Biochemist: A phenylalanine sits in a loop of this target, a phage protein from Bacilli, with arginines nearby. What can a 66-residue minibinder do with that surface?

The target sequence, possibly one domain of the protein, is: MAKLLSVRDWDFNNIGNVFELDEVTPVFEQEHRADENGEIIKDREGKPRNFATDRIIGQNYSVTILDGKFKKKSTQIKILDPKALITNDDIMKKDSVKVTFVNLECSMQGNPMYYRAEKIEFV

The starting binder is: QAFLDSLREADLNEEQRTLSLIAKEFNREASKLAAGPMTPADKILYDYYRERLDKYVAELRAALAQ

Here is the predicted structure of the unmutated complex.
């Protein structure tokens, strides 16, 4: 049985050490809202429907892995810091933007795999 | 909206850039909903994004006119 998720999560956490930054996009806070009758608005599956707010709570960094077993694979790494330290225009103007991440870990296993970090650092 | 596409990040201060990102996101969400049939829940969500998008665009236009 898969009762030792933390050990297996650690193995998935190690996807590389140096990355090429391809894109940055904002992470918007989500909320649920009620209709005129006070009932939570639902999606087609009956789950509470998410409404994006106007609050940016973080940034998604789309990267290409530059080293290790997953070299040339791409992923997104979420950082819950609303300040973007670089714009997409800057990324496009530079030949290559290499980055590392502090405390990079898998935040949710699946297809695709989801990743988060505490901080991005530019090389 | 064509207005949002015309904005250059270099011409925007930090607050204006943030507003433009919010407006672009809300425009994207509203456009997705408008592209197909809307359930009543879809229409509520569309009206939500549309109302706020118009507000943010007006704020940006006012700020850039100064």
């Amino acid at each position: 049985m898969a009762k030792l998720l933390s050990v297996r999560d650690w193995d998935f956490n190690n996807i590389g050490n140096v990355f090429e930054l391809d894109e940055v996009t904002p992470v918007f806070e989500q909320e649920h809202r009620a209709d005129e009758n006070g009932e939570i608005i639902k999606d087609r599956e009956g789950k509470p429907r998410n409404f994006a707010t106007d609050r940016i709570i973080g940034q998604n960094y789309s990267v290409t892995i530059l080293d290790g077993k997953f070299k040339k694979k791409s992923t997104q790494i979420k950082i819950l810091d609303p300040k973007a330290l670089i714009t997409n225009d800057d990324i496009m103007k530079k030949d290559s933007v290499k980055v590392t991440f502090v405390n990079l870990e898998c935040s949710m296993q699946g297809n695709p795999m989801y990743y988060r970090a505490e901080k991005i650092e530019f090389v | 909206q064509a207005f949002l596409d015309s904005l250059r990040e270099a011409d925007l201060n930090e607050e204006q850039r943030t507003l433009s990102l919010i407006a672009k996101e809300f425009n994207r969400e509203a456009s997705k909903l408008a592209a197909g049939p809307m359930t009543p829940a879809d229409k509520i969500l569309y009206d939500y994004y549309r109302e706020r998008l118009d507000k943010y665009v007006a704020e940006l236009r006012a700020a850039l006119a100064q």

Structural biologist: The structures here are models, and every effect on binding is computed from them rather than measured. At the start, the binder's second helix lies against target Phe28 and the stretch from Ala52 to Asp54. Its third helix runs along the loop carrying that phenylalanine, Phe51, and Arg49.

Biochemist: Call the best design at each point the baseline. What does the swap L45Q do?

Structural biologist: Predicted affinity rises sharply, and this becomes the baseline. In the binder's third helix, Leu45 rests against target Arg49 and Phe51. Gln45 keeps Phe51, reaches target Ala52 and hydrogen-bonds to its backbone. A slender amide may suit this loop edge, but contacts also change elsewhere, so the bond need not be the cause.

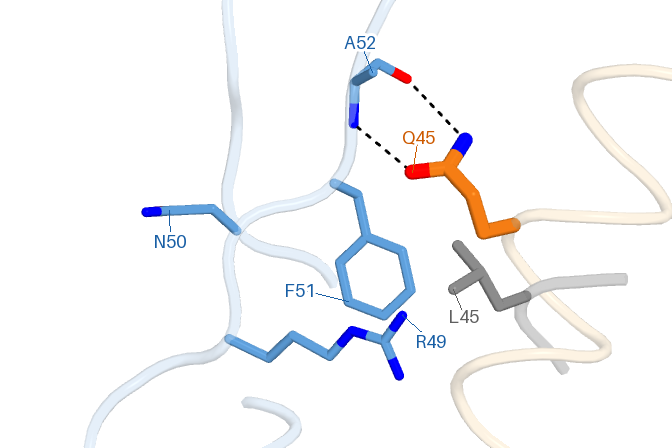
L45Q is shown with the old side chain in gray, the new one in orange, and target Arg49, Asn50, Phe51 and Ala52 in blue. The close-ups each come from a single predicted structure, whose polar contacts are dashed; some don't hold up in repeat predictions, and the text doesn't count them.

Biochemist: How does R8G/Y48P fare?

Structural biologist: It is a far poorer predicted binder, with no reliable placement on the target. Binder Arg8, in a loop, has no lasting contact, whereas Tyr48 in the third helix meets target Arg33 and Thr53 and bonds to the Asp54 backbone. Proline removes that ring and may disrupt the helix, although the two swaps are not separated.

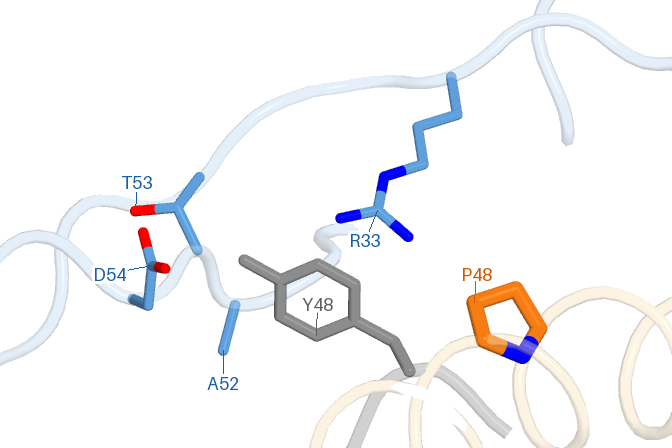
Y48P is shown with target Arg33, Ala52, Thr53 and Asp54.

Biochemist: And R17K, in the second helix?

Structural biologist: Predicted affinity is about level, so the baseline stays. Both side chains are positive, and neither holds a steady contact with the target here.

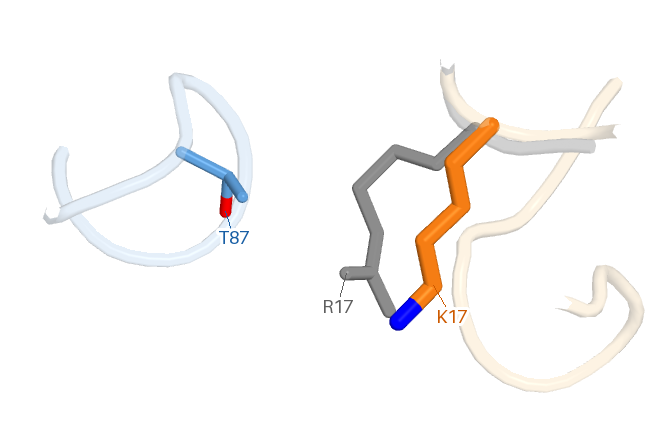
R17K is shown with target Thr87.

Biochemist: What about A41D, in the third helix?

Structural biologist: Predicted affinity falls. Binder Ala41 sits against target Arg49 and Phe51. The aspartate instead meets target Ile41 and lies near target Asp35, and the binder shifts. Repulsion between the two acids is a plausible cost, and alanine stays.

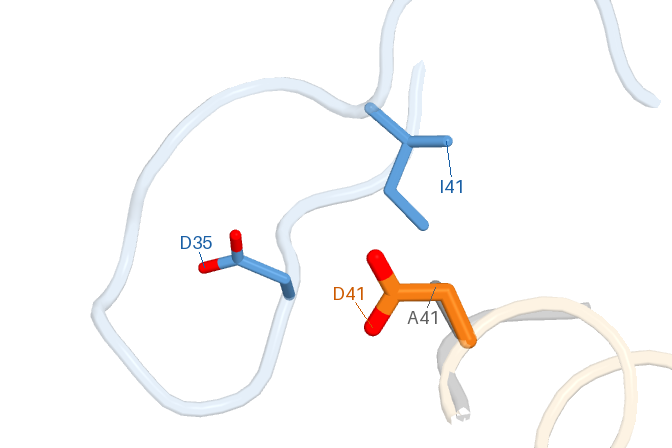
A41D is shown with target Asp35 and Ile41, the old binder laid onto the new pose.

Biochemist: Further along that helix, what comes of Y49R?

Structural biologist: A much poorer predicted binder. Binder Tyr49 lies against target Ala52, which arginine only grazes in an altered pose. A flat ring probably covers that small residue better than a flexible, charged chain.

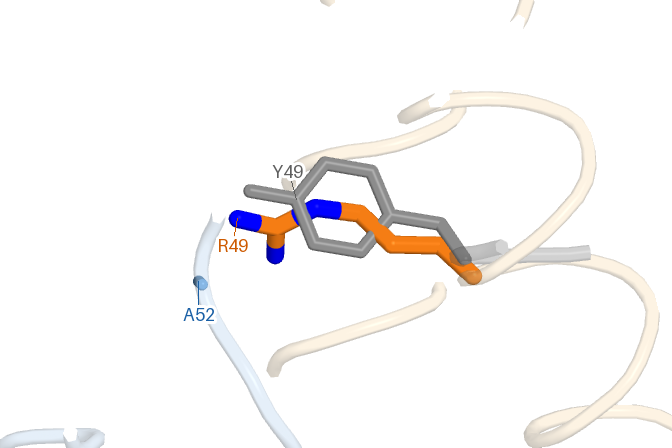
Y49R is shown with target Ala52.

Biochemist: What happens with I22F/Q45Y?

Structural biologist: Predicted affinity falls steeply, and no dependable pose emerges. In the baseline, Ile22 of the binder's second helix touches target Phe28 and Ile56, while binder Gln45 sits at target Phe51 and Ala52. Aromatic rings could crowd either spot, but this trial cannot say which swap is responsible.

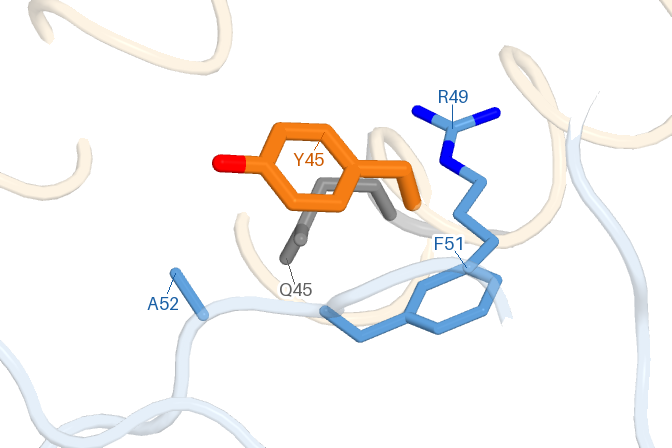
Q45Y is shown with target Arg49, Phe51 and Ala52, the variant laid onto the earlier pose.

Biochemist: How about R8N?

Structural biologist: There is little change in predicted affinity, and the swap is not kept. Binder Arg8 has no regular partner, and asparagine merely brushes target Asp89. Arginine seems dispensable there, which points toward the proline in R8G/Y48P, though glycine could have its own cost.

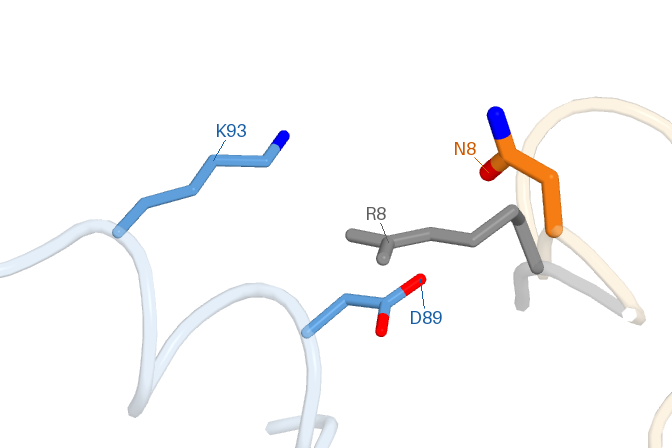
R8N is shown with target Asp89 and Lys93.

Biochemist: What does I44D do in the third helix?

Structural biologist: It makes a far poorer predicted binder. Binder Ile44 leans on target Phe51, while aspartate finds no steady partner, and several second-helix contacts rearrange. The likely trouble is replacing a hydrophobic neighbour of that ring with a charge that prefers water.

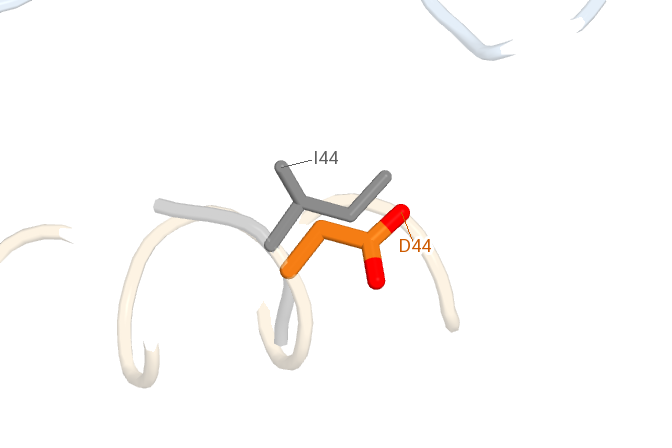
I44D is shown with the old binder laid onto the new pose and no target residue close enough to draw.

Biochemist: And Q45V?

Structural biologist: Predicted affinity holds roughly steady, so Gln45 remains. Valine gives up the bond to the target's Ala52 backbone and rests against Arg49 and Phe51 in a shifted pose. That hydrogen bond therefore looks optional. Leucine has the same partners as valine yet fares much worse, so side-chain shape may matter, but the contacts alone do not explain the difference.

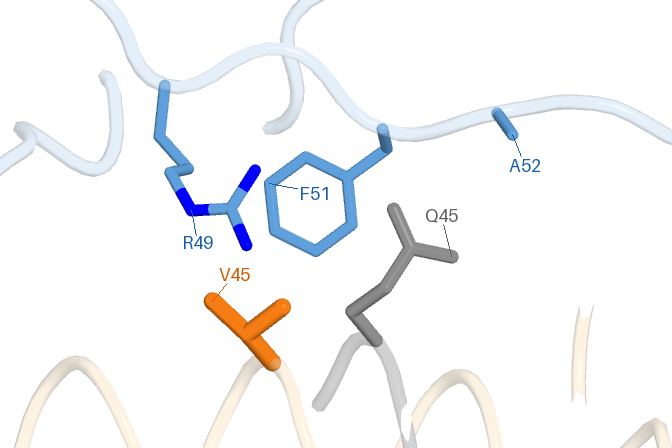
Q45V is shown with target Arg49, Phe51 and Ala52.

Biochemist: Where does D42N/Y48Q land?

Structural biologist: Predicted affinity falls a long way, and the binder's placement becomes uncertain. Asparagine removes the charge behind binder Asp42's salt bridge to target Arg49. Glutamine removes the binder's Tyr48 ring from beside target Arg33 and Thr53. Either loss from the third helix could account for the result.

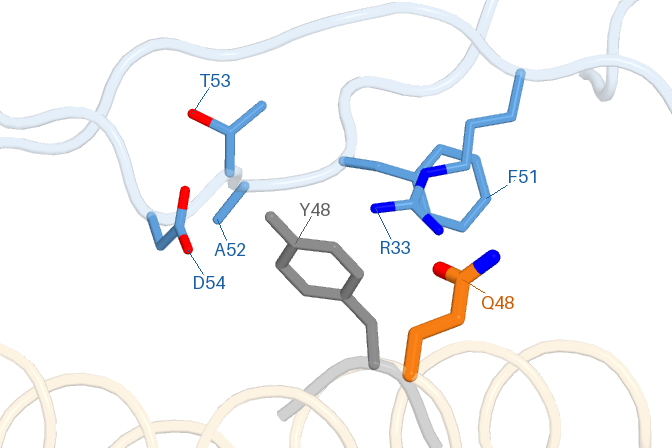
Y48Q is shown with target Arg33, Phe51, Ala52, Thr53 and Asp54, the variant laid onto the earlier pose.

Biochemist: What about E25M, in the second helix?

Structural biologist: This is a better predicted binder, and Met25 joins Gln45 in the baseline. Binder Glu25 lies against target Pro26 and Phe28, whereas methionine spans Phe28 and Ala52. Binder Leu21 now covers target Pro26, although binder Glu9 loses its hold on target Thr87. An uncharged, flexible chain probably suits the nonpolar patch around Phe28 better than a carboxylate does.

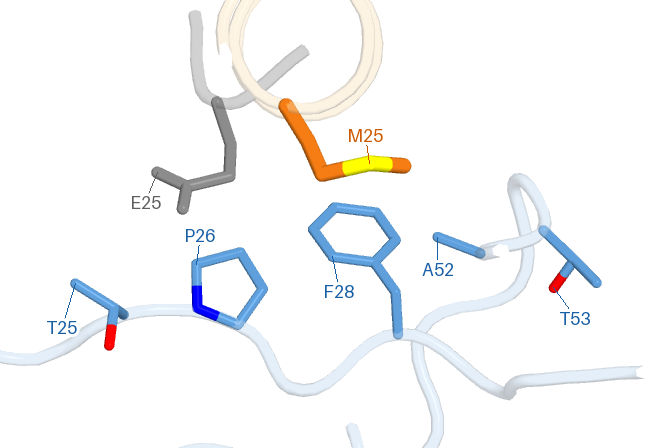
E25M is shown with target Thr25, Pro26, Phe28, Ala52 and Thr53.

Biochemist: How does A10M/L33P compare with that?

Structural biologist: It is a much poorer predicted binder and lacks a trustworthy pose. In the baseline, the binder's loop residue Ala10 bonds through its backbone to target Asp89, and binder Leu33 only skims target Arg49. Proline lacks the backbone hydrogen that a helix uses, so I suspect damage to the second helix, but methionine may contribute.

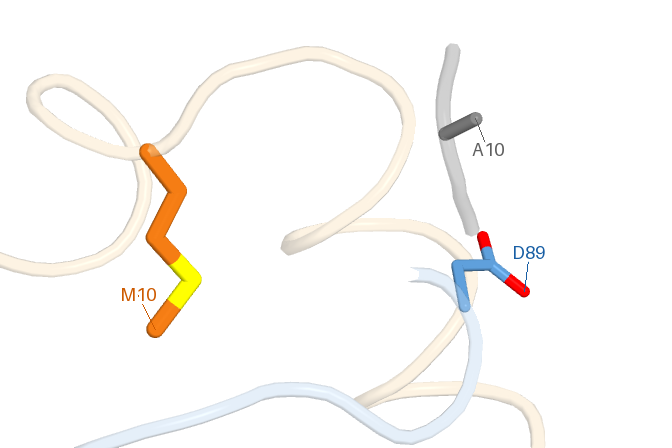
A10M is shown with target Asp89, the variant laid onto the earlier pose.

Biochemist: What comes of Q1N/S20W?

Structural biologist: Predicted affinity rises, and both swaps enter the baseline. Neither the binder's first residue nor position 20 in its second helix makes a steady target contact, before or after. Binder Glu9 gains a contact with target Asn88, but that offers no clear explanation, and neither swap can take the credit alone.

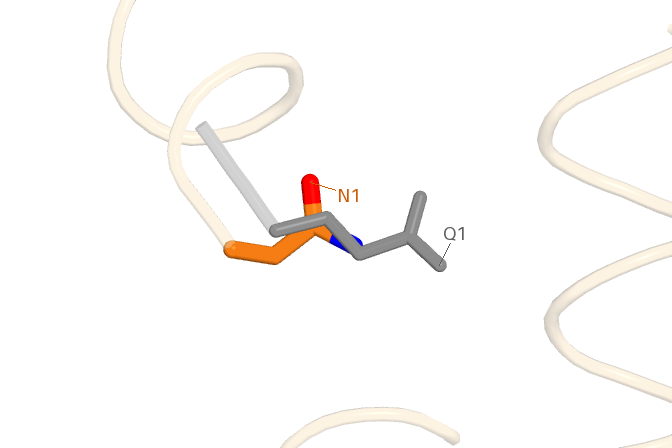
Q1N is shown with no target residue close enough to draw.

Biochemist: And E9R/F26H?

Structural biologist: Predicted affinity falls heavily. The binder's loop residue Glu9 bonds to the backbone of target Asn88 and Asp89, while arginine pairs with target Glu23 instead. Binder Phe26, in the second helix, lies over target Thr53 and Asp54, but histidine hardly reaches Asp54. The pose moves, separating binder Asp42 from target Arg44 and binder Gln45 from target Arg49. The new salt bridge apparently cannot repay those losses, whichever swap drives them.

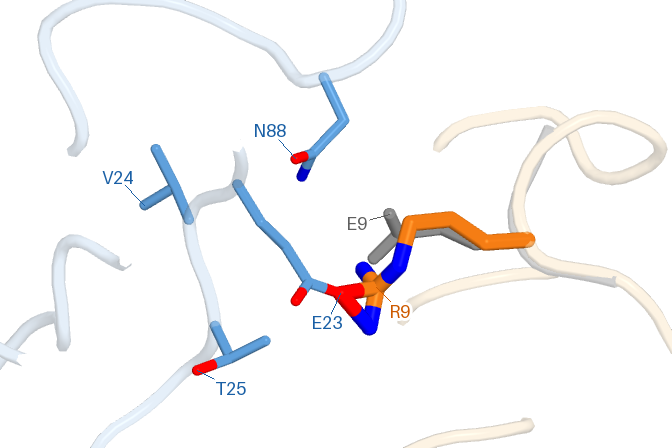
E9R is shown with target Glu23, Val24, Thr25 and Asn88, the old binder laid onto the new pose.

Biochemist: What does A41D do on this baseline?

Structural biologist: Predicted affinity is essentially unchanged, and alanine is retained. Binder Ala41 now only grazes target Ile41, Lys42 and Arg49. Aspartate settles against Ile41 without the close approach to target Asp35 seen earlier. That fits the repulsion idea and suggests that a swap's cost depends on the design around it.

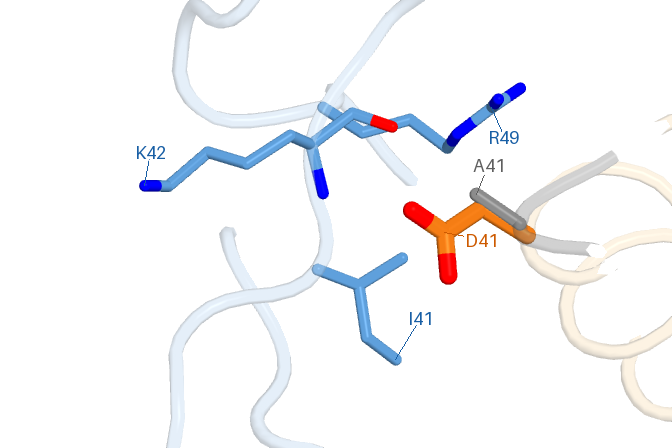
A41D is shown with target Ile41, Lys42 and Arg49.

Biochemist: How does A10L/I22Q fare?

Structural biologist: The pair gives a poorer predicted binder. Binder Leu10 touches and backbone-bonds to target Asp89, which alanine scarcely reaches in this baseline. Binder Ile22 rests on target Phe28 and Asp54, and glutamine keeps Phe28 while bonding to the Asp54 backbone. Meanwhile, binder Glu9 loses its bonds to the target's Asn88 and Asp89 backbone and sits near Asp89's negative charge. That disturbance, or a polar group beside Phe28, may outweigh the new bonds.

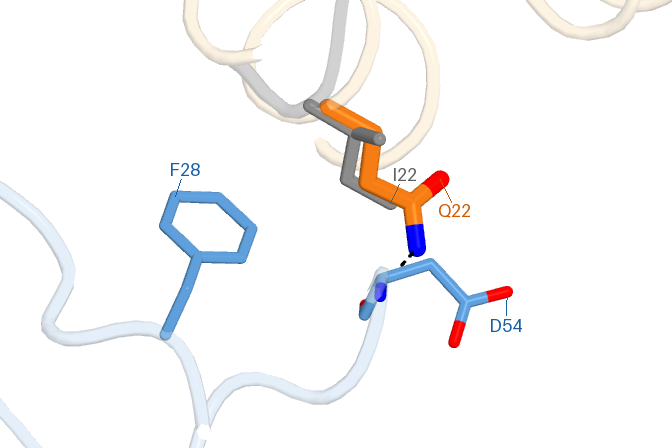
I22Q is shown with target Phe28 and Asp54.

Biochemist: Which design ranks highest overall?

Structural biologist: The one carrying Q1N/S20W/E25M/L45Q, a far better predicted binder than the start, with a confidently modelled interface.

Its sequence is: NAFLDSLREADLNEEQRTLWLIAKMFNREASKLAAGPMTPADKIQYDYYRERLDKYVAELRAALAQ

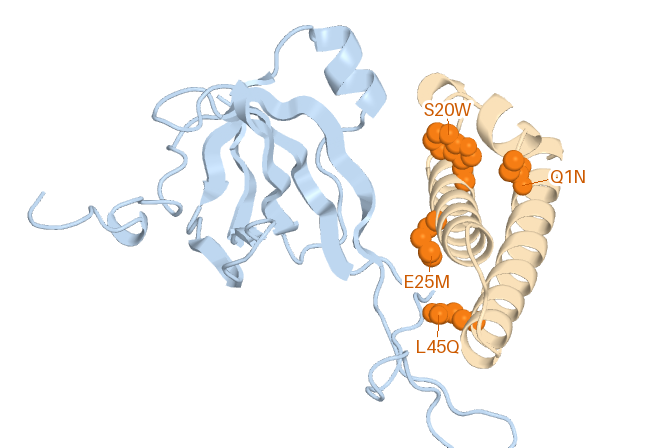
The whole final complex is shown with the target in pale blue, the binder in pale orange, and the side chains changed by Q1N/S20W/E25M/L45Q as orange spheres.

Biochemist: So what does this target want from a binder?

Structural biologist: The predictions favor a nonpolar face on the binder's second helix, with Leu21, Ile22, Met25 and Phe26 covering target Pro26, Phe28 and Ala52 through Asp54. On the third helix they favor hydrophobic Ile44 and tyrosines at 48 and 49, both of which bond to the target's Ala52 backbone in the final model. Binder position 45 does well with glutamine, which ends up bonding to target Arg49 and the Asn50 backbone, though valine does about as well where it is tried.

Around that core, the favored design pairs binder Asp42 with target Arg44 and Arg49, binder Arg52 and Tyr56 with target Asp54, and binder Glu9 with the target backbone at Asn88 and Asp89. The predictions argue against aspartate at binder position 44, arginine at 49, and an acid that lands near target Asp35. Less certainly, because those swaps come in pairs, they also disfavor prolines within the helices, aromatic bulk at 22 and 45, and polar replacements at 22, 26 and 48.